Side-chain changes in a minibinder against a C-type cytochrome

The site on the C-type cytochrome of Rhodoblastus acidophilus posed a problem of mixed chemistry. Aliphatic and aromatic side chains lay among charged residues and polar loop backbone, so a binder had to cover nonpolar surface without stranding polar groups.

Target sequence: MAFFNRGSLSLAASFIVLFSAGAVRAEDSKPAAVSPQAVQAKLVFCKTCHGLSGQGFLGAQPIPRLAGQQPEYIAYELTALKEHRRTDPFMNEVTKGLSPEMIQAVSTQFKDLNPPPASPGPQALVAAGKKIYDEGVPSEEVPPCSACHGEDANGAGEFPRLAGQIYEYMVRELEEWDSIRGLDPKKPDNAAIMSPIAHKLSKDQKRAVSAYLSNLK

Starting binder, 94 residues: MDLEEKREKQVENAKEDPKKLLKLIIDMYRKGEFDDPDDIEEIAKGLEIPYKIMSPPNPVGQKLYQKAREAAEDDDDEDFEEYLEKLLEILEEN

Backbone model:
């Protein structure tokens, strides 16, 4: 019996093509981990508008300083912009492309920057502004700004740094607070903390406190 | 200080920033550090601000910026880098 003709080589060869159980990644194309390279690419984009040092820019519309800003505040505001709890057509569009993980990663990248103020307000208003910052406006039930934003206006946690911020940006934010910050009761937001303050300050007081803050280093 | 004086001072204080930013973008692009094509398109759109700081009004620079943006939107990598290099040359001459 010299030959068994059933070599069954096909059975030995049935080791296998593993089909790609993990091939579908479209919804997973934004994984939890972000590479340092991807973070740097997003940072370069941020800096095209906010400045190489994050100093901000006074143009036709003021673009805020990010330098020295609290990471928790940046992350909160990027999320608010993404969720349309804060209205800015450009930043609303930008934040659509940011995953929660990318938001966290870029939010830490500006803390250690401290360029000079890019757009300080009028010196003539600084003394009046300092008084409002330190004492509030007791007759209008406006508390000292320093109680939340700190003696040096550097902020803490989700309370933003105000020191060195673009003067025109701060004036606009205070004057248009409620329209920019969608205070929808169905979408609670930290902006509600500042809403009564923005309401109670006069235009001249908003300019004065913004002049003081925008001149701080 | 009036708005025009503030703008002139802002331009003078930051006049090197657009050049440094553009050099950084070109270097990262050459190294293949932009993995996502959407990042290139975003950066091209964002470059309008630093360009306006540096060179108002420069018709050649405006055309080069527009062509760099169009190249980024069309995913035309060879033209995008070329237009950025030409834009940088204009900025370094001024």

All structures and changes in binding described here were predicted, and none was measured. Each design was made from, and compared with, the best one so far, called the parent.

(1) The binder bearing Phe34Lys was predicted to underperform the parent by a wide margin. In the parent, Phe34 sat in a binder loop and rested against target Ala41. The variant could not be placed reliably on the target, perhaps because a charged, flexible lysine was a poor cover for the alanine methyl group.

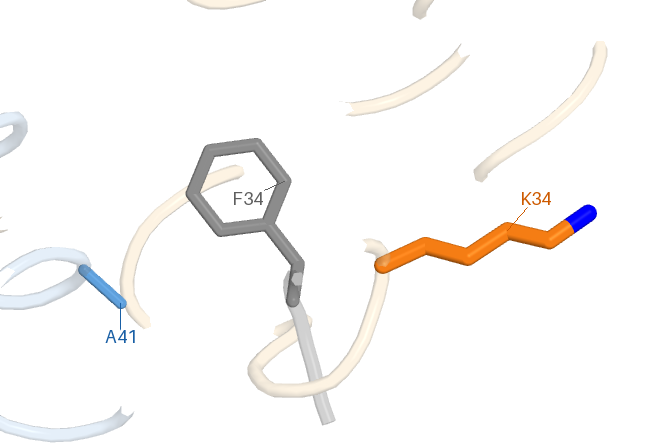
Phe34Lys beside target Ala41, with the old side chain in gray, the new one in orange and the target in blue. These views use one predicted model apiece and draw its polar contacts as dashes; a bond that most other predictions lack is treated as absent in the text.

(2) The Ile49Leu variant's predicted affinity sank far below the parent's. Ile49, in the binder's second helix, had contacted target Cys49, whereas leucine gave no dependable complex. The two side chains share size and nonpolar character but branch differently, which suggested that shape mattered here.

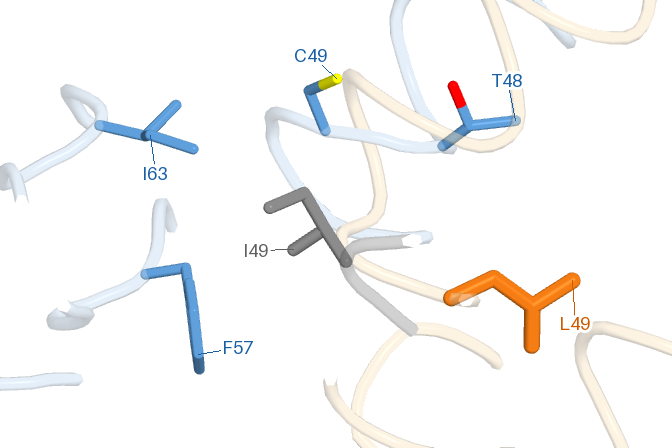
Ile49Leu with target Thr48, Cys49, Phe57 and Ile63.

(3) Ile49Gln appeared to impair modelled binding severely. The contact with target Cys49 gave way to an uncertain binding mode. A polar amide may have been costly to bury where isoleucine had offered only hydrocarbon.

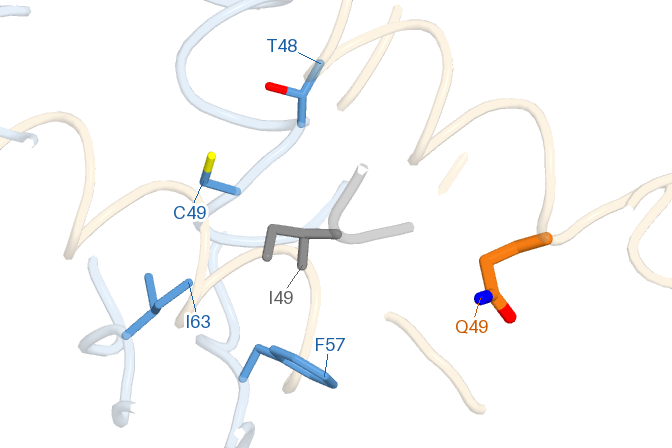
Ile49Gln with target Thr48, Cys49, Phe57 and Ile63.

(4) In this binder, Asp35Glu greatly reduced predicted binding. Binder loop residue Asp35 had only grazed target Gln37, yet lengthening it while keeping its charge left the complex poorly defined. So faint a contact did not explain the loss.

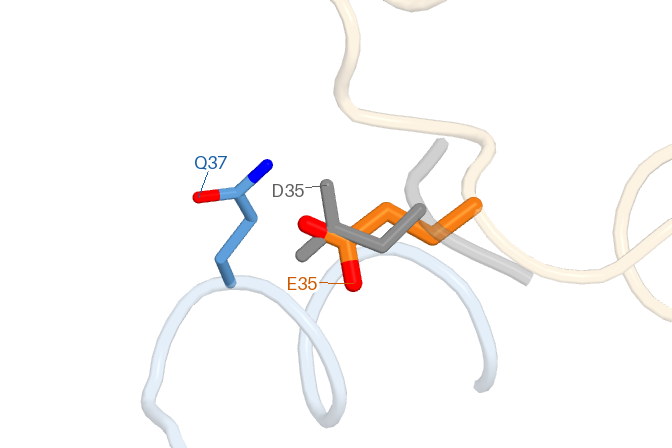
Asp35Glu beside target Gln37.

(5) Computed binding to the target, given Ile25Trp, dropped steeply. Ile25, in the binder's first helix, had made an aliphatic contact with target Val44. No credible arrangement emerged with tryptophan, whose indole ring may have been too bulky for that fit.

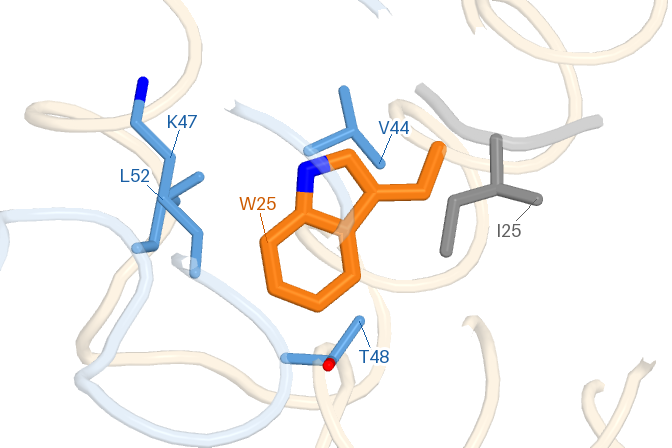
Ile25Trp with target Val44, Lys47, Thr48 and Leu52.

(6) For the Gln10Phe variant, predicted affinity declined sharply. From the binder's first helix, Gln10 had lain against target Phe57 and Leu58 and hydrogen-bonded to the Leu58 backbone. A phenyl ring cannot form that bond, a plausible reason why the variant's placement was unresolved.

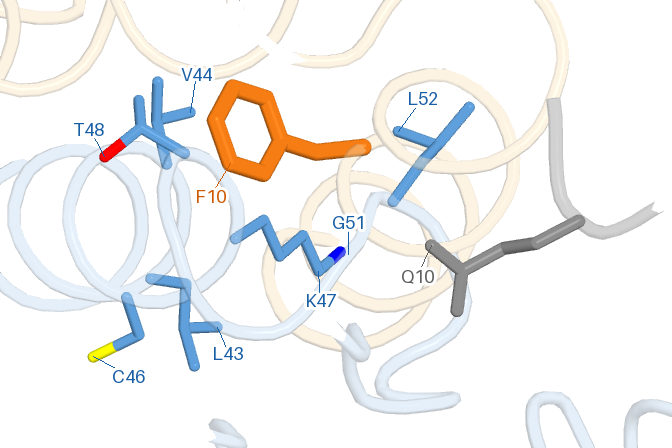
Gln10Phe with target residues including Val44, Lys47, Thr48 and Leu52.

(7) The binder bearing Leu3Gly/Asp39Asn fell far short of the parent in predicted binding. Binder Leu3, in the first helix, had brushed target Leu58 and Glu168, while Asp39, in the second, had contacted target Ala41. The variant had no trustworthy binding mode. Glycine may have loosened the helix, or the lost charge may have mattered, but the two effects could not be separated.

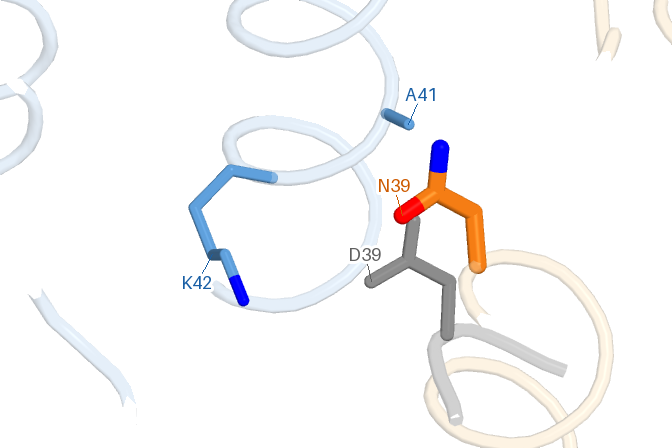
Asp39Asn with target Ala41 and Lys42.

(8) The Gln10Tyr variant's computed affinity fell far below the parent's. Glutamine's contacts with target Phe57 and Leu58 were not replaced by any convincing interface. Tyrosine can form hydrogen bonds, but its hydroxyl, at the far end of a rigid ring, was probably ill placed to stand in for the amide.

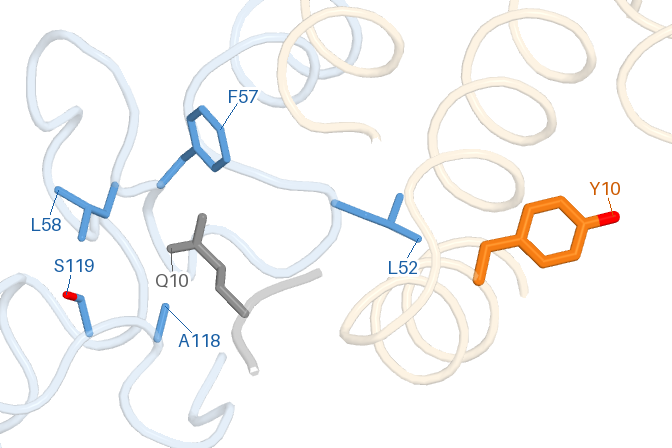
Gln10Tyr with target Leu52, Phe57, Leu58, Ala118 and Ser119.

(9) Ala14Val/Asp39Thr appeared to weaken predicted binding greatly. Ala14, in the binder's first helix, had lacked a consistent partner, and binder Asp39 had met target Ala41. The variant's orientation was uncertain. Both new residues are beta-branched and tend to suit helices poorly, though neither could be blamed individually.

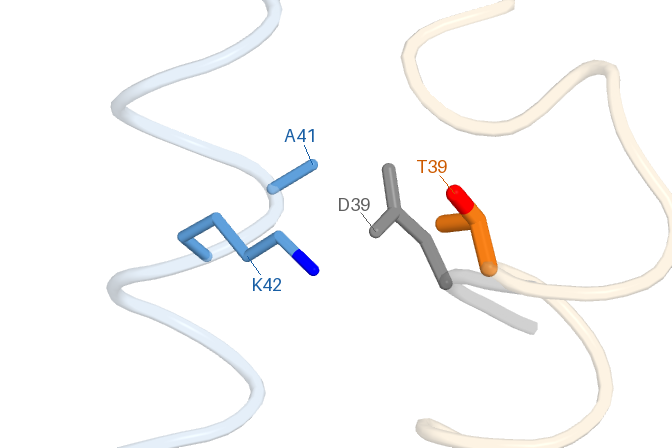
Asp39Thr with target Ala41 and Lys42.

(10) In this binder, Ala14Leu/Ile49Tyr boosted predicted binding, and the design replaced the starting sequence as parent. Leu14 gained a contact with target Gln55. Tyr49 retained target Cys49 and also reached target Phe57 and Ile63, suggesting that a broad ring covered this nonpolar patch better than isoleucine, leucine or glutamine. Neither change was tested alone, so the gain belonged to the pair.

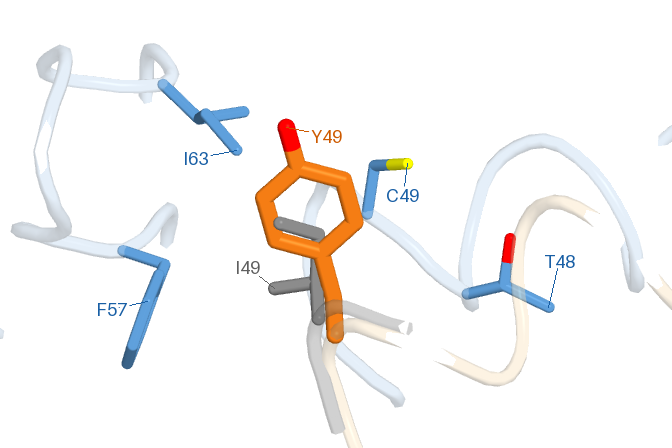
Ile49Tyr with target Thr48, Cys49, Phe57 and Ile63.

(11) Modelled binding, given Leu3Phe/Ile25Met, dropped. In the parent, Leu3 lay against target Leu58 and Ile25 against target Val44, but neither replacement held a steady contact. Binder Met28 also lost target Val44, and binder Asp39 lost a salt bridge to target Lys42. A new hydrogen bond from binder Asp35 to target Ser35 apparently did not compensate, and either change could have caused the decline.

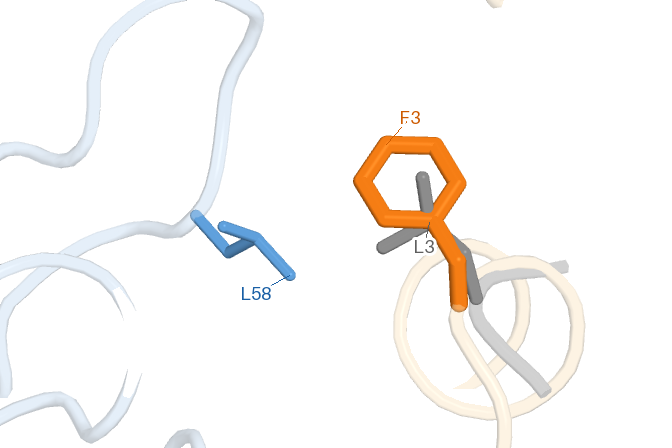
Leu3Phe beside target Leu58.

(12) For the Gln10Ala variant, expected affinity declined steeply. No reliable complex was obtained. A methyl group could not hydrogen-bond to the target Leu58 backbone and was probably too short to cover target Phe57 and Leu58. Small and large replacements had now both fared badly, which pointed to glutamine's particular reach and amide.

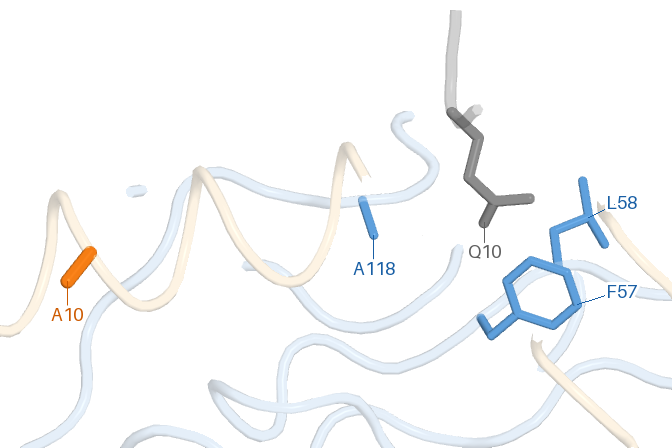
Gln10Ala with target Phe57, Leu58 and Ala118.

(13) The binder bearing Pro50Ser outperformed the parent in predicted binding and was carried forward. Pro50, in the second helix, had only skimmed target Thr48, whereas Ser50 hydrogen-bonded to that residue's backbone and contacted target Cys49. Binder Ile53 gained a backbone-to-backbone hydrogen bond with target Ala60 and a contact with target Ile63, and binder Lys6 reached target Leu58. Binder Leu24, Asp39 and Tyr49 lost their links to target Val44, Lys42 and Ile63, respectively. Besides supplying a hydroxyl, the change may have relieved a proline distortion of the helix.

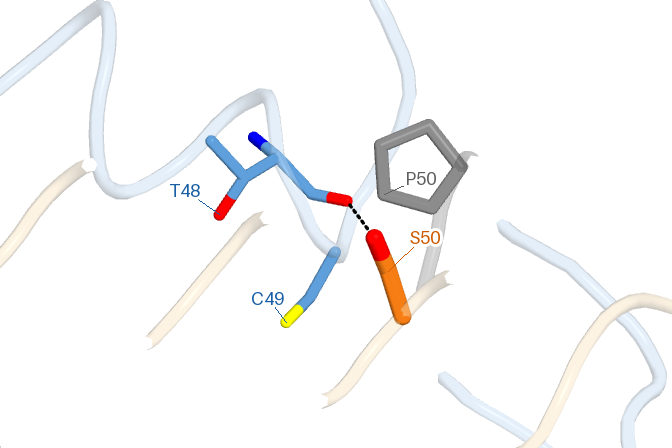
Pro50Ser with target Thr48 and Cys49.

(14) The Glu42Tyr variant's predicted affinity stayed about level with that of the parent, which was retained. At this second-helix position, tyrosine kept the contact with target Phe45 but gave up the salt bridge to target Lys42. Other contacts were traded: binder Leu24 regained target Val44, for example, while binder Ile53 lost its bond to target Ala60. The salt bridge seemed dispensable, or its loss was offset.

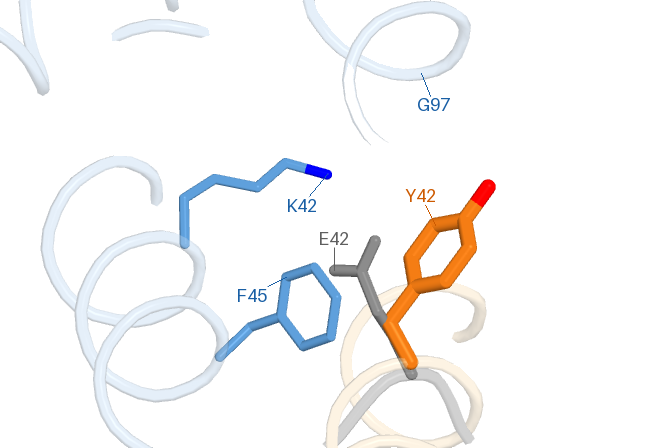
Glu42Tyr with target Lys42, Phe45 and Gly97.

(15) Gln10Phe, made on the current parent, appeared to impair computed binding. Phe10 only grazed target Pro116 and Pro117, abandoning target Phe57 and Leu58. Binder Lys6 also lost its contact with Leu58 and its hydrogen bonds to target Ser119 and the Pro120 backbone. Gln10 may therefore have helped to position its neighbor one helical turn away.

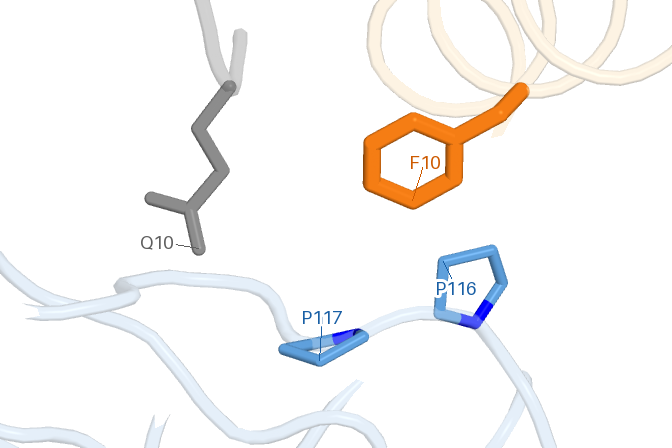
Gln10Phe with target Pro116 and Pro117.

(16) In this binder, Pro56Lys strengthened predicted binding, giving a new parent. Neither residue at this binder loop position touched the target consistently, so the contacts did not explain the gain. Greater backbone freedom in the loop was one possibility.

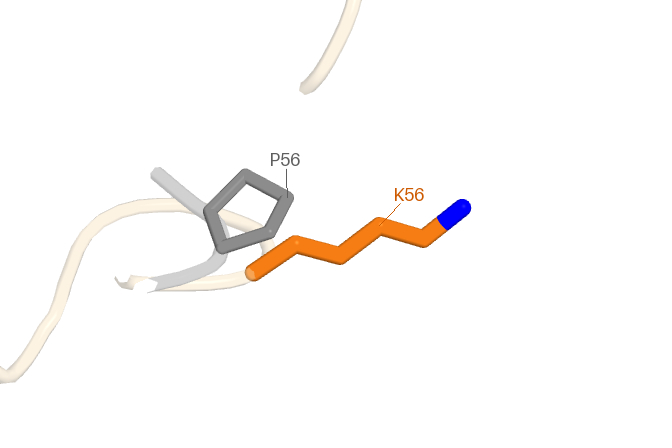
Pro56Lys, with no target residue close enough to be drawn.

(17) Predicted binding, given Pro57Leu, dropped sharply. This loop position made no lasting target contact before or after, but the binder shifted on the target and its Ile53 lost contact with target Phe57. The rigidity of binder Pro57 may have supported the interface indirectly.

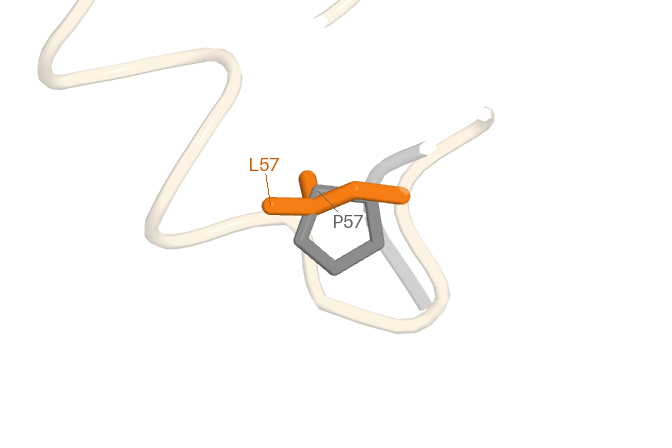
Pro57Leu, with no target residue close enough to be drawn.

The best design was number 16, which carried Ala14Leu/Ile49Tyr/Pro50Ser/Pro56Lys. Its predicted binding was far better than that of the starting binder, and its interface was modelled with confidence.

Final sequence: MDLEEKREKQVENLKEDPKKLLKLIIDMYRKGEFDDPDDIEEIAKGLEYSYKIMSKPNPVGQKLYQKAREAAEDDDDEDFEEYLEKLLEILEEN

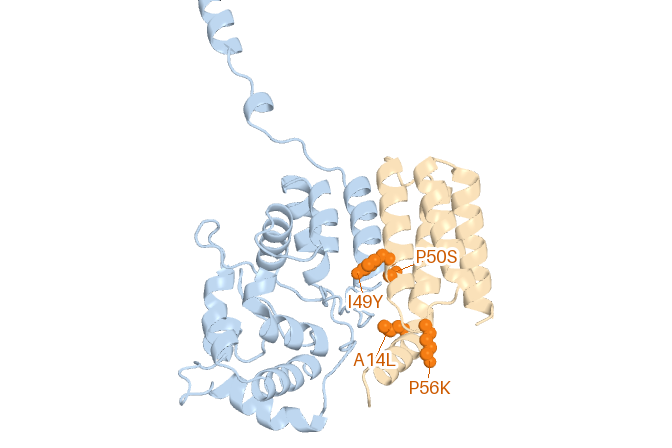
The final complex, with the target in pale blue, the binder in pale orange and the side chains that differ from the start as orange spheres.

Overall, the predictions favored fitted nonpolar contacts combined with hydrogen bonds to the target's backbone. On the binder's first helix, this meant glutamine at position 10 against target Phe57 and Leu58, with Lys6 bonded to target Ser119, Pro120 and Glu168. Binder Ile25, Met28 and Ile43 covered target Val44, and binder Phe34 covered target Ala41. On the second helix, the predictions favored tyrosine at 49, introduced together with leucine at 14 and finally resting on target Cys49 and Phe90, and a small hydrogen-bonding serine at 50. Binder position 42 accepted glutamate or tyrosine, while the loop after that helix fared best with lysine at 56 and proline at 57.

The predictions disfavored aromatic residues or alanine at binder position 10, tryptophan at 25, lysine at 34 and glutamine at 49. Even the conservative Ile49Leu and Asp35Glu were costly in the starting binder, and replacing proline helped at positions 50 and 56 but hurt at 57, so each position had to be judged in its own surroundings.